The target is a phage envelope protein from Bacteroidota.

Target sequence: MFTIAEIKAAHSNVKSGADFPAYITTIHGMGVIRYDVYVSDGHTDYYGERDFKISSDGKYDQLTISDVSNPGQFKVDLKAHQQGKTDYLTFCKDAAKSGVYKWQVVMKTLTCIYFDGAGQALLAEIIPQ

Starting minibinder: SMTLAEYFQRAFLRLLEARRKLKAGDKSVRKEIEEIEGIFLTYFGPDLDVDEMARKYYEEQRQ

A model of the two together, with the target as the first chain:
């Protein structure tokens, strides 16, 4: 089992905190198997084995998530974000407008998956090694 | 091609330089800072404390 404080400390225990693969390896070793980031308010659920779960606090005022999924527009907005063209809240607002409810980072596969409110995967990416 | 670690390390050094410029009075870098931080928050998650990450980097430099 793990705590929010231990997850936050994991950044301090990897090279400069900028080493994403080392961070993922570290929290996976602590028992985290995935984390889900919720677009509506920016909180994160961290999951372990046997349904163990802890949650962080929301980060911003609640956004309305569109009931109509638009994977095509989301792909455009994600690419722009990855190119450094949008800040975090702008990206979350773009995602909400296209129906993205949450995204999930899976430790074992190093995969980021974006879901709509009906639980359908709109887009999956393998995070480059 | 660049590894993921190299990608984030380069972005992090760009972030640190932009933050230094902002502290010195160059307000034109504010948007760049927010955009780089956004990438880190997306993948590390929004529980990441970017200021603490930067502080730890400087501690490691001092040894």
């Amino acid at each position: 089992m793990f705590t929010i404080a231990e997850i936050k400390a994991a950044h301090s225990n990897v090279k400069s905190g900028a080493d994403f693969p080392a961070y993922i390896t570290t929290i996976h070793g602590m028992g985290v198997i995935r984390y889900d980031v919720y677009v509506s308010d920016g909180h994160t659920d961290y999951y372990g084995e046997r349904d163990f779960k802890i949650s962080s606090d929301g980060k911003y005022d609640q956004l309305t998530i569109s009931d109509v999924s638009n994977p095509g527009q989301f792909k455009v907005d994600l690419k722009a974000h990855q190119q450094g063209k949008t800040d975090y809240l702008t990206f979350c607002k773009d995602a909400a407008k296209s129906g993205v409810y949450k995204w999930q980072v899976v430790m074992k596969t190093l995969t980021c998956i974006y879901f709509d409110g009906a639980g359908q995967a709109l887009l999956a990416e393998i995070i480059p090694q | 091609s660049m590894t993921l670690a190299e990608y984030f390390q380069r972005a992090f050094l760009r972030l640190l330089e932009a933050r230094r410029k902002l502290k010195a009075g160059d307000k034109s870098v504010r948007k760049e800072i927010e955009e780089i931080e956004g990438i880190f928050l997306t993948y590390f998650g929004p529980d990441l404390d970017v200021d603490e990450m930067a502080r730890k980097y400087y501690e490691e430099q001092r040894q």

Every structure and outcome here is a computed prediction, with nothing measured in a lab.

## Design 1: E35Q

Does E35Q do anything to predicted binding?

Result: Not really, and the starting sequence remains the working design. Glu35, in the binder's second helix, rests against the target's Lys85 and Thr86. Glutamine keeps both contacts, reaches Gly84 and hydrogen-bonds to the Lys85 backbone, but these additions bring no clear benefit.

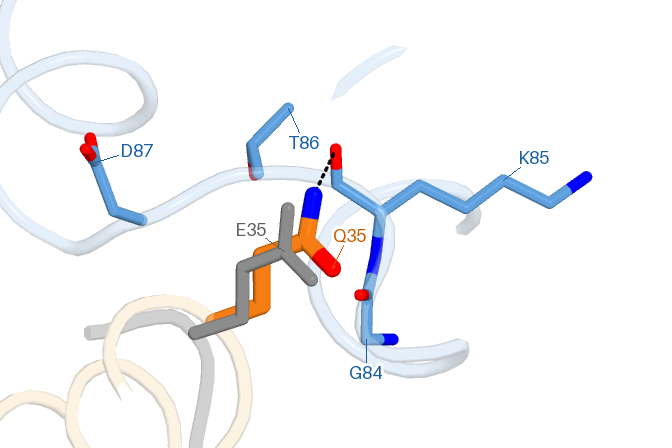
E35Q beside target Gly84, Lys85, Thr86 and Asp87, with the old side chain gray, the new one orange and target residues blue. In every panel, a dashed line is a polar contact in that particular model; the description keeps to bonds found in a majority of the models.

## Design 2: T3V

Quick check on T3V: gain, loss or wash?

Result: A predicted loss, so Thr3 stays. This binder loop residue has no stable partner, whereas valine meets the target's Gln129. However, the binder shifts, trading contacts: its Leu4 leaves target Pro128 and picks up Leu110. The rearrangement may cost more than valine adds.

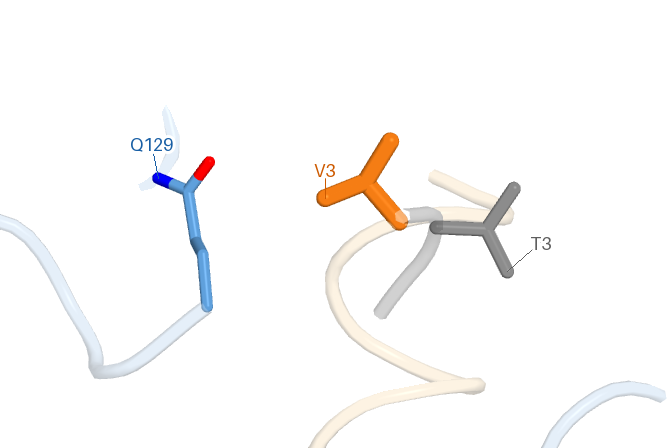
T3V near target Gln129, with the old binder overlaid on the new pose.

## Design 3: L41R

Which way does predicted affinity move with L41R?

Result: Sharply downward, and the swap is dropped. Leu41, in the binder's second helix, lies against the target's Tyr88. With arginine, the binder cannot be placed reliably. A charged group may be a poor substitute for leucine's nonpolar surface here.

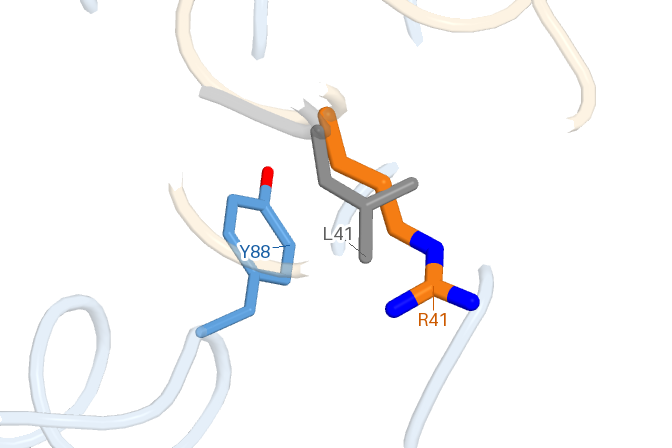
L41R near target Tyr88, with the variant overlaid on the earlier pose.

## Design 4: E35Y

What's the verdict on E35Y?

Result: Neutral. Modelled binding is about the same, so Glu35 stays. Tyrosine extends the existing contact with target Lys85 and Thr86 to Gly84 and Asp87. As with glutamine, covering more of this loop makes little difference.

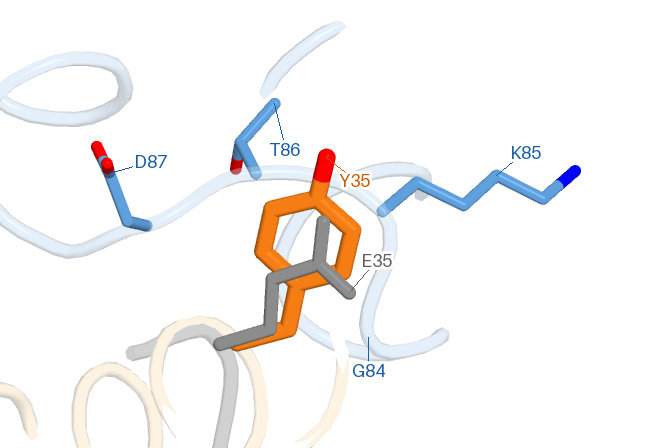
E35Y beside target Gly84, Lys85, Thr86 and Asp87.

## Design 5: E35G

Make a call on E35G: keep, cut or indifferent?

Result: Keep; predicted binding improves, and Gly35 enters the working design. Where glutamate leans on the target loop, glycine only grazes Gly84, Thr86 and Asp87. Elsewhere, binder Ala5 gains contact with target Ala18 and Pro21, and binder Tyr7 with Pro128. Glutamine and tyrosine also remove the charge, so the benefit probably comes from shedding bulk or freeing the backbone.

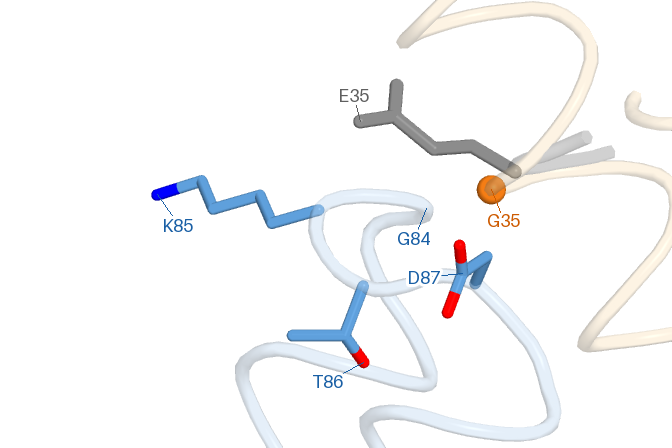
E35G beside target Gly84, Lys85, Thr86 and Asp87.

## Design 6: F8L

Does F8L change binding at all?

Result: Yes, it is predicted to strengthen it, and Leu8 is carried forward. In the binder's first helix, Phe8 touches target Gly17, Phe20 and Ile127. Leucine keeps Gly17 and Phe20, while binder Thr3 gains contact with target Pro128 and Gln129. A smaller hydrophobic side chain may let this end of the helix settle better.

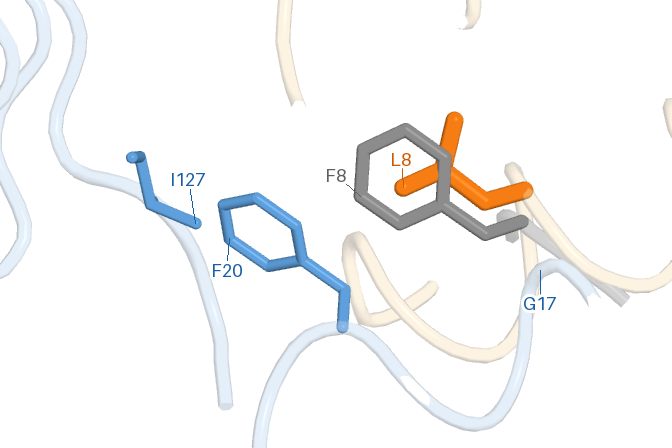
F8L with target Gly17, Phe20 and Ile127.

## Design 7: R14H

Is R14H a gain, a loss or a wash?

Result: A large predicted loss, so Arg14 stays. This residue in the binder's first helix only brushes target Gln83, yet histidine leaves the complex without a dependable pose. So faint a contact does not explain the drop.

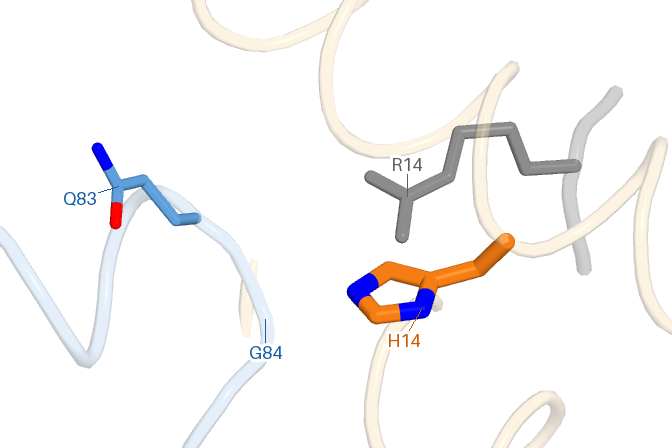
R14H near target Gln83 and Gly84, with the variant overlaid on the earlier pose.

## Design 8: L8Q

Where does L8Q send the computed affinity?

Result: Far downward, and the working design keeps Leu8. Leucine sits against target Gly17 and Phe20. Glutamine instead touches Ala22 and hydrogen-bonds to Ser12 and the Tyr23 backbone as the binder moves. Its polar amide seems ill suited to the nonpolar spot beside Phe20, and the new bonds do not compensate.

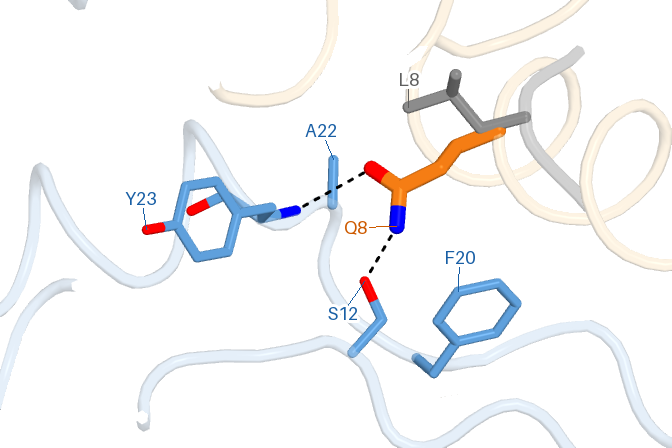
L8Q with target Ser12, Phe20, Ala22 and Tyr23, the old binder overlaid on the new pose.

## Design 9: L4S

What's the verdict on L4S?

Result: Favourable: predicted binding improves, and Ser4 joins the working design. Leu4, at the start of the binder's first helix, contacts target Phe20 and Ile127 and makes a backbone-to-backbone hydrogen bond with Pro128. Serine gives up the packing, keeps that bond and adds its own to the Pro128 backbone. Binder Ala5 also meets target Ala18, and binder Tyr43 meets Phe20, suggesting that reduced bulk helps other residues seat.

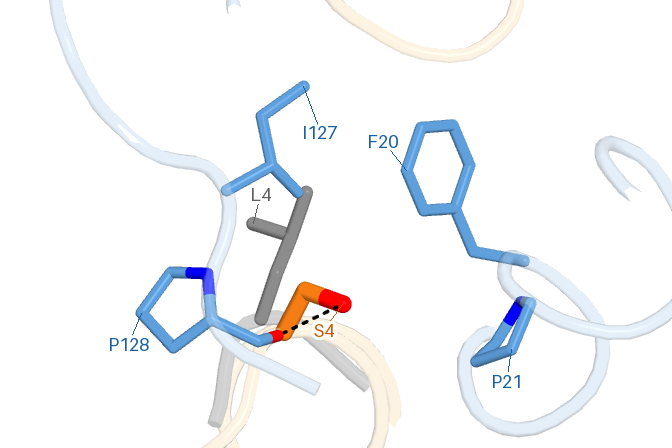
L4S with target Phe20, Pro21, Ile127 and Pro128.

## Design 10: L8H

Your call on L8H: keep, cut or indifferent?

Result: Cut; modelled binding worsens. Histidine touches target Gly17 and Phe20 just as leucine does, though binder Leu48 loses target Val14. Taken with phenylalanine and glutamine, this suggests that position 8 prefers a side chain both nonpolar and modest in size.

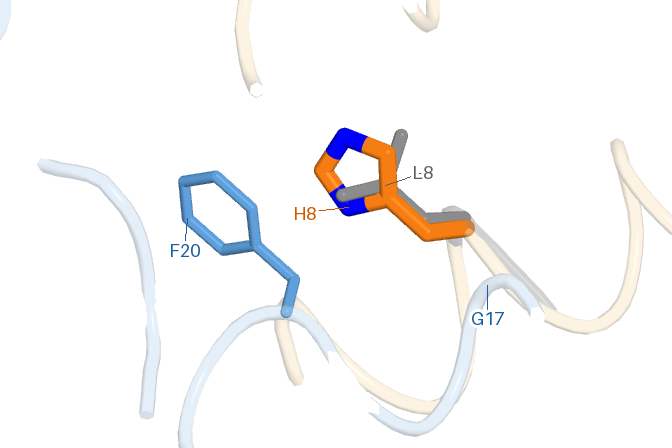
L8H with target Gly17 and Phe20.

## Design 11: Y7M

Does Y7M have any effect on predicted binding?

Result: Yes, it weakens it greatly, so Tyr7 stays. From the binder's first helix, tyrosine hydrogen-bonds to the backbone of target Gln82, while methionine finds no lasting contact. The likely missing piece is a hydroxyl held out on a rigid ring.

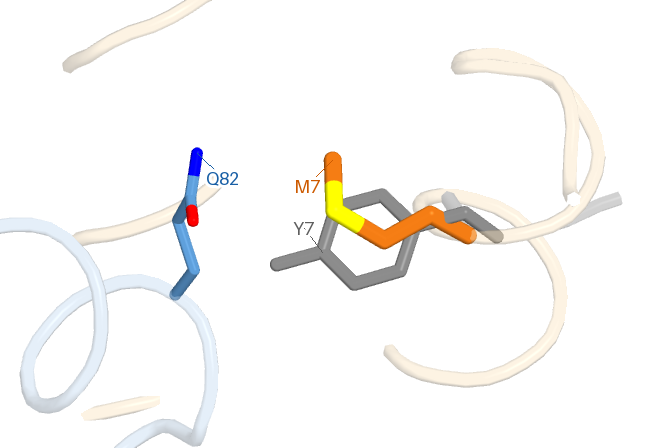
Y7M near target Gln82.

## Design 12: E60S

Quick check on E60S: gain, loss or wash?

Result: A predicted wash, leaving Glu60 in place. This glutamate in the binder's third helix forms a salt bridge with target Lys15, and serine loses that contact. The bridge appears dispensable, perhaps because water competes well for both charges.

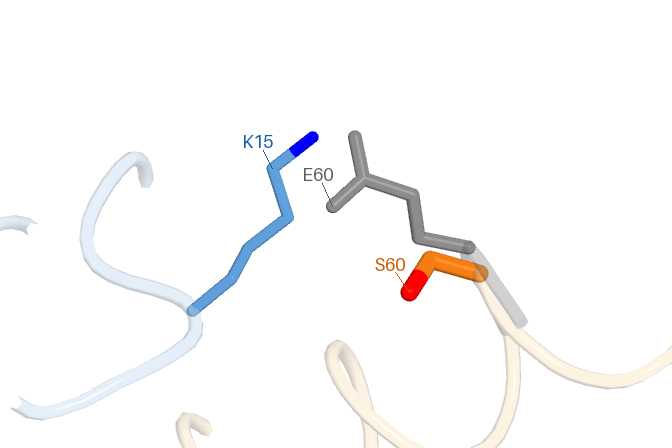
E60S near target Lys15.

## Design 13: S4V

In which direction does expected affinity move with S4V?

Result: Nowhere much, so Ser4 stays. Valine loses serine's extra hydrogen bond but nestles against target Phe20, Ile127 and Pro128, preserving the backbone-to-backbone bond. The hydroxyl therefore looks optional, and being smaller than leucine may be what counts.

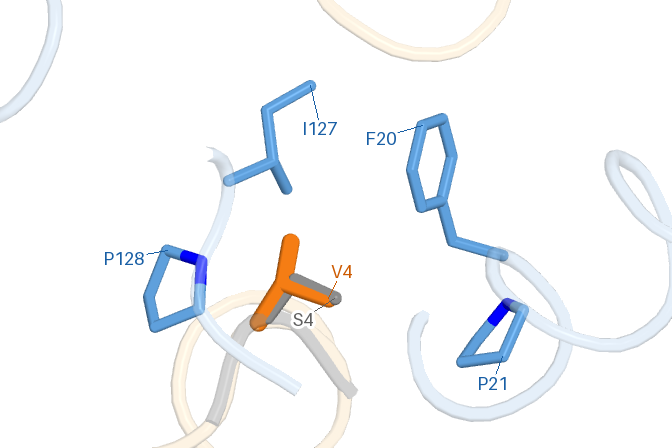
S4V with target Phe20, Pro21, Ile127 and Pro128.

## Design 14: E34G

What's the verdict on E34G?

Result: Neutral. Predicted binding holds steady, and the working design retains Glu34. On the binder's second helix, it sits near the target's similarly negative Asp87. Glycine removes that pairing and only skims Thr86, Asp87 and Tyr88. Either the repulsion is mild or something offsets its relief.

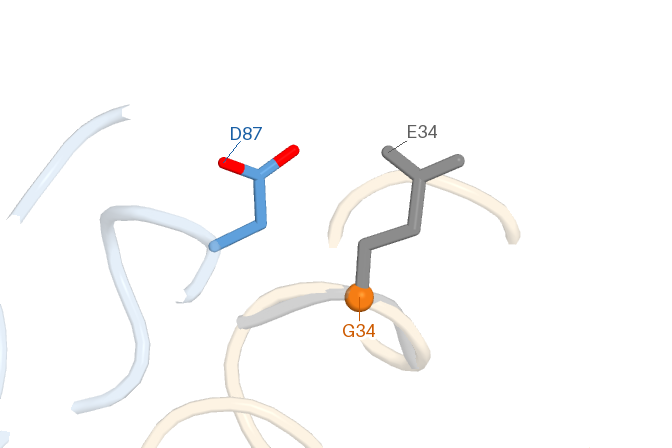
E34G near target Asp87.

## Design 15: F44V

Keep, cut or indifferent: which is F44V?

Result: Cut; computed binding is much worse. Phe44, at the end of the binder's second helix, spans target Val14, Asp19, Phe20 and Tyr23. Valine holds only Phe20 and Tyr23, though its backbone gains a hydrogen bond to the latter. Next door, binder Tyr43 loses its Phe20 contact and its backbone bond to target Tyr35. The large ring seems to fill this site and steady its neighbour.

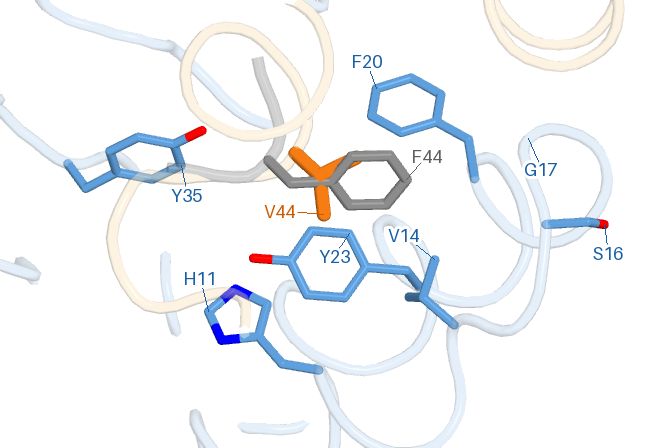
F44V among target His11, Val14, Ser16, Gly17, Phe20, Tyr23 and Tyr35.

## Design 16: L41Y

Does L41Y do anything to binding?

Result: Not really; the prediction is neutral, and Leu41 stays. Tyrosine rests on target Tyr88 much as leucine does. Given arginine's poor showing, the position appears to want an uncharged packing surface, whether aliphatic or aromatic.

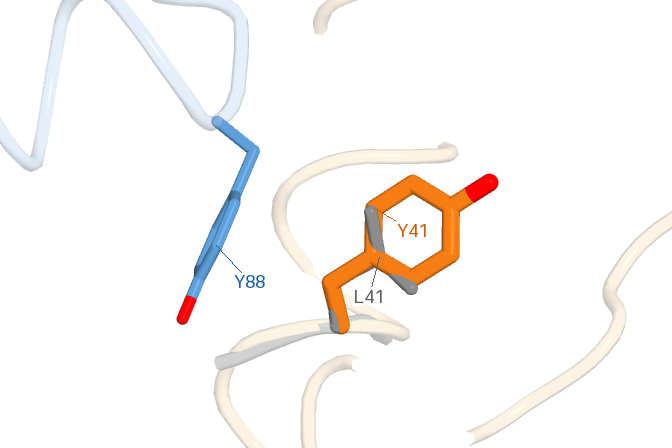
L41Y beside target Tyr88.

## What this target wants

The best design overall combines E35G, F8L and L4S. It has a confidently modelled interface and is predicted to bind far better than the start.

Final sequence: SMTSAEYLQRAFLRLLEARRKLKAGDKSVRKEIEGIEGIFLTYFGPDLDVDEMARKYYEEQRQ

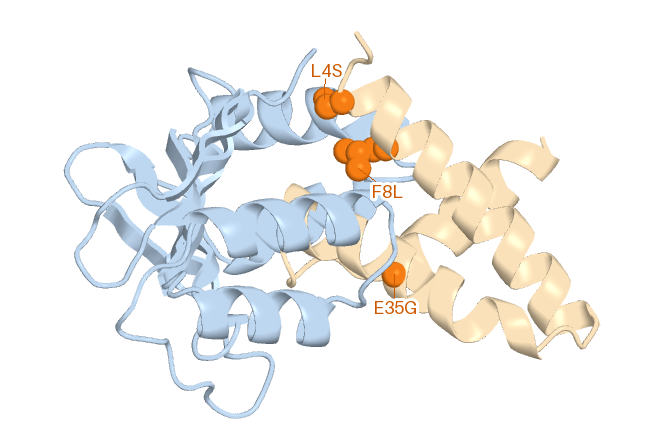
The final complex, target pale blue and binder pale orange, with the changes L4S, F8L and E35G shown as orange spheres.

The predictions favour hydrophobic side chains of well-matched size around the target's Phe20: leucine at binder position 8 and a large ring at 44. They also favour leucine or tyrosine at 41 against target Tyr88, and binder Tyr7 reaching the Gln82 backbone. The binder's Arg14 and Thr3 are worth retaining, though the reasons are less clear.

Small residues do best at binder positions 4 (serine or valine) and 35 (glycine). The modelled interface also includes hydrogen bonds from binder Thr42 to target His81 and from binder Tyr43 to target Gln82 and Glu125, plus a salt bridge from binder Asp47 to target Lys59, but no swap tests those positions.

The predictions argue against polar residues at binder position 8, arginine at 41, methionine at 7 and shrinking 44 to valine. Removing the charge at 34 or 60 changes little, and extra contacts alone are no guarantee of stronger predicted binding.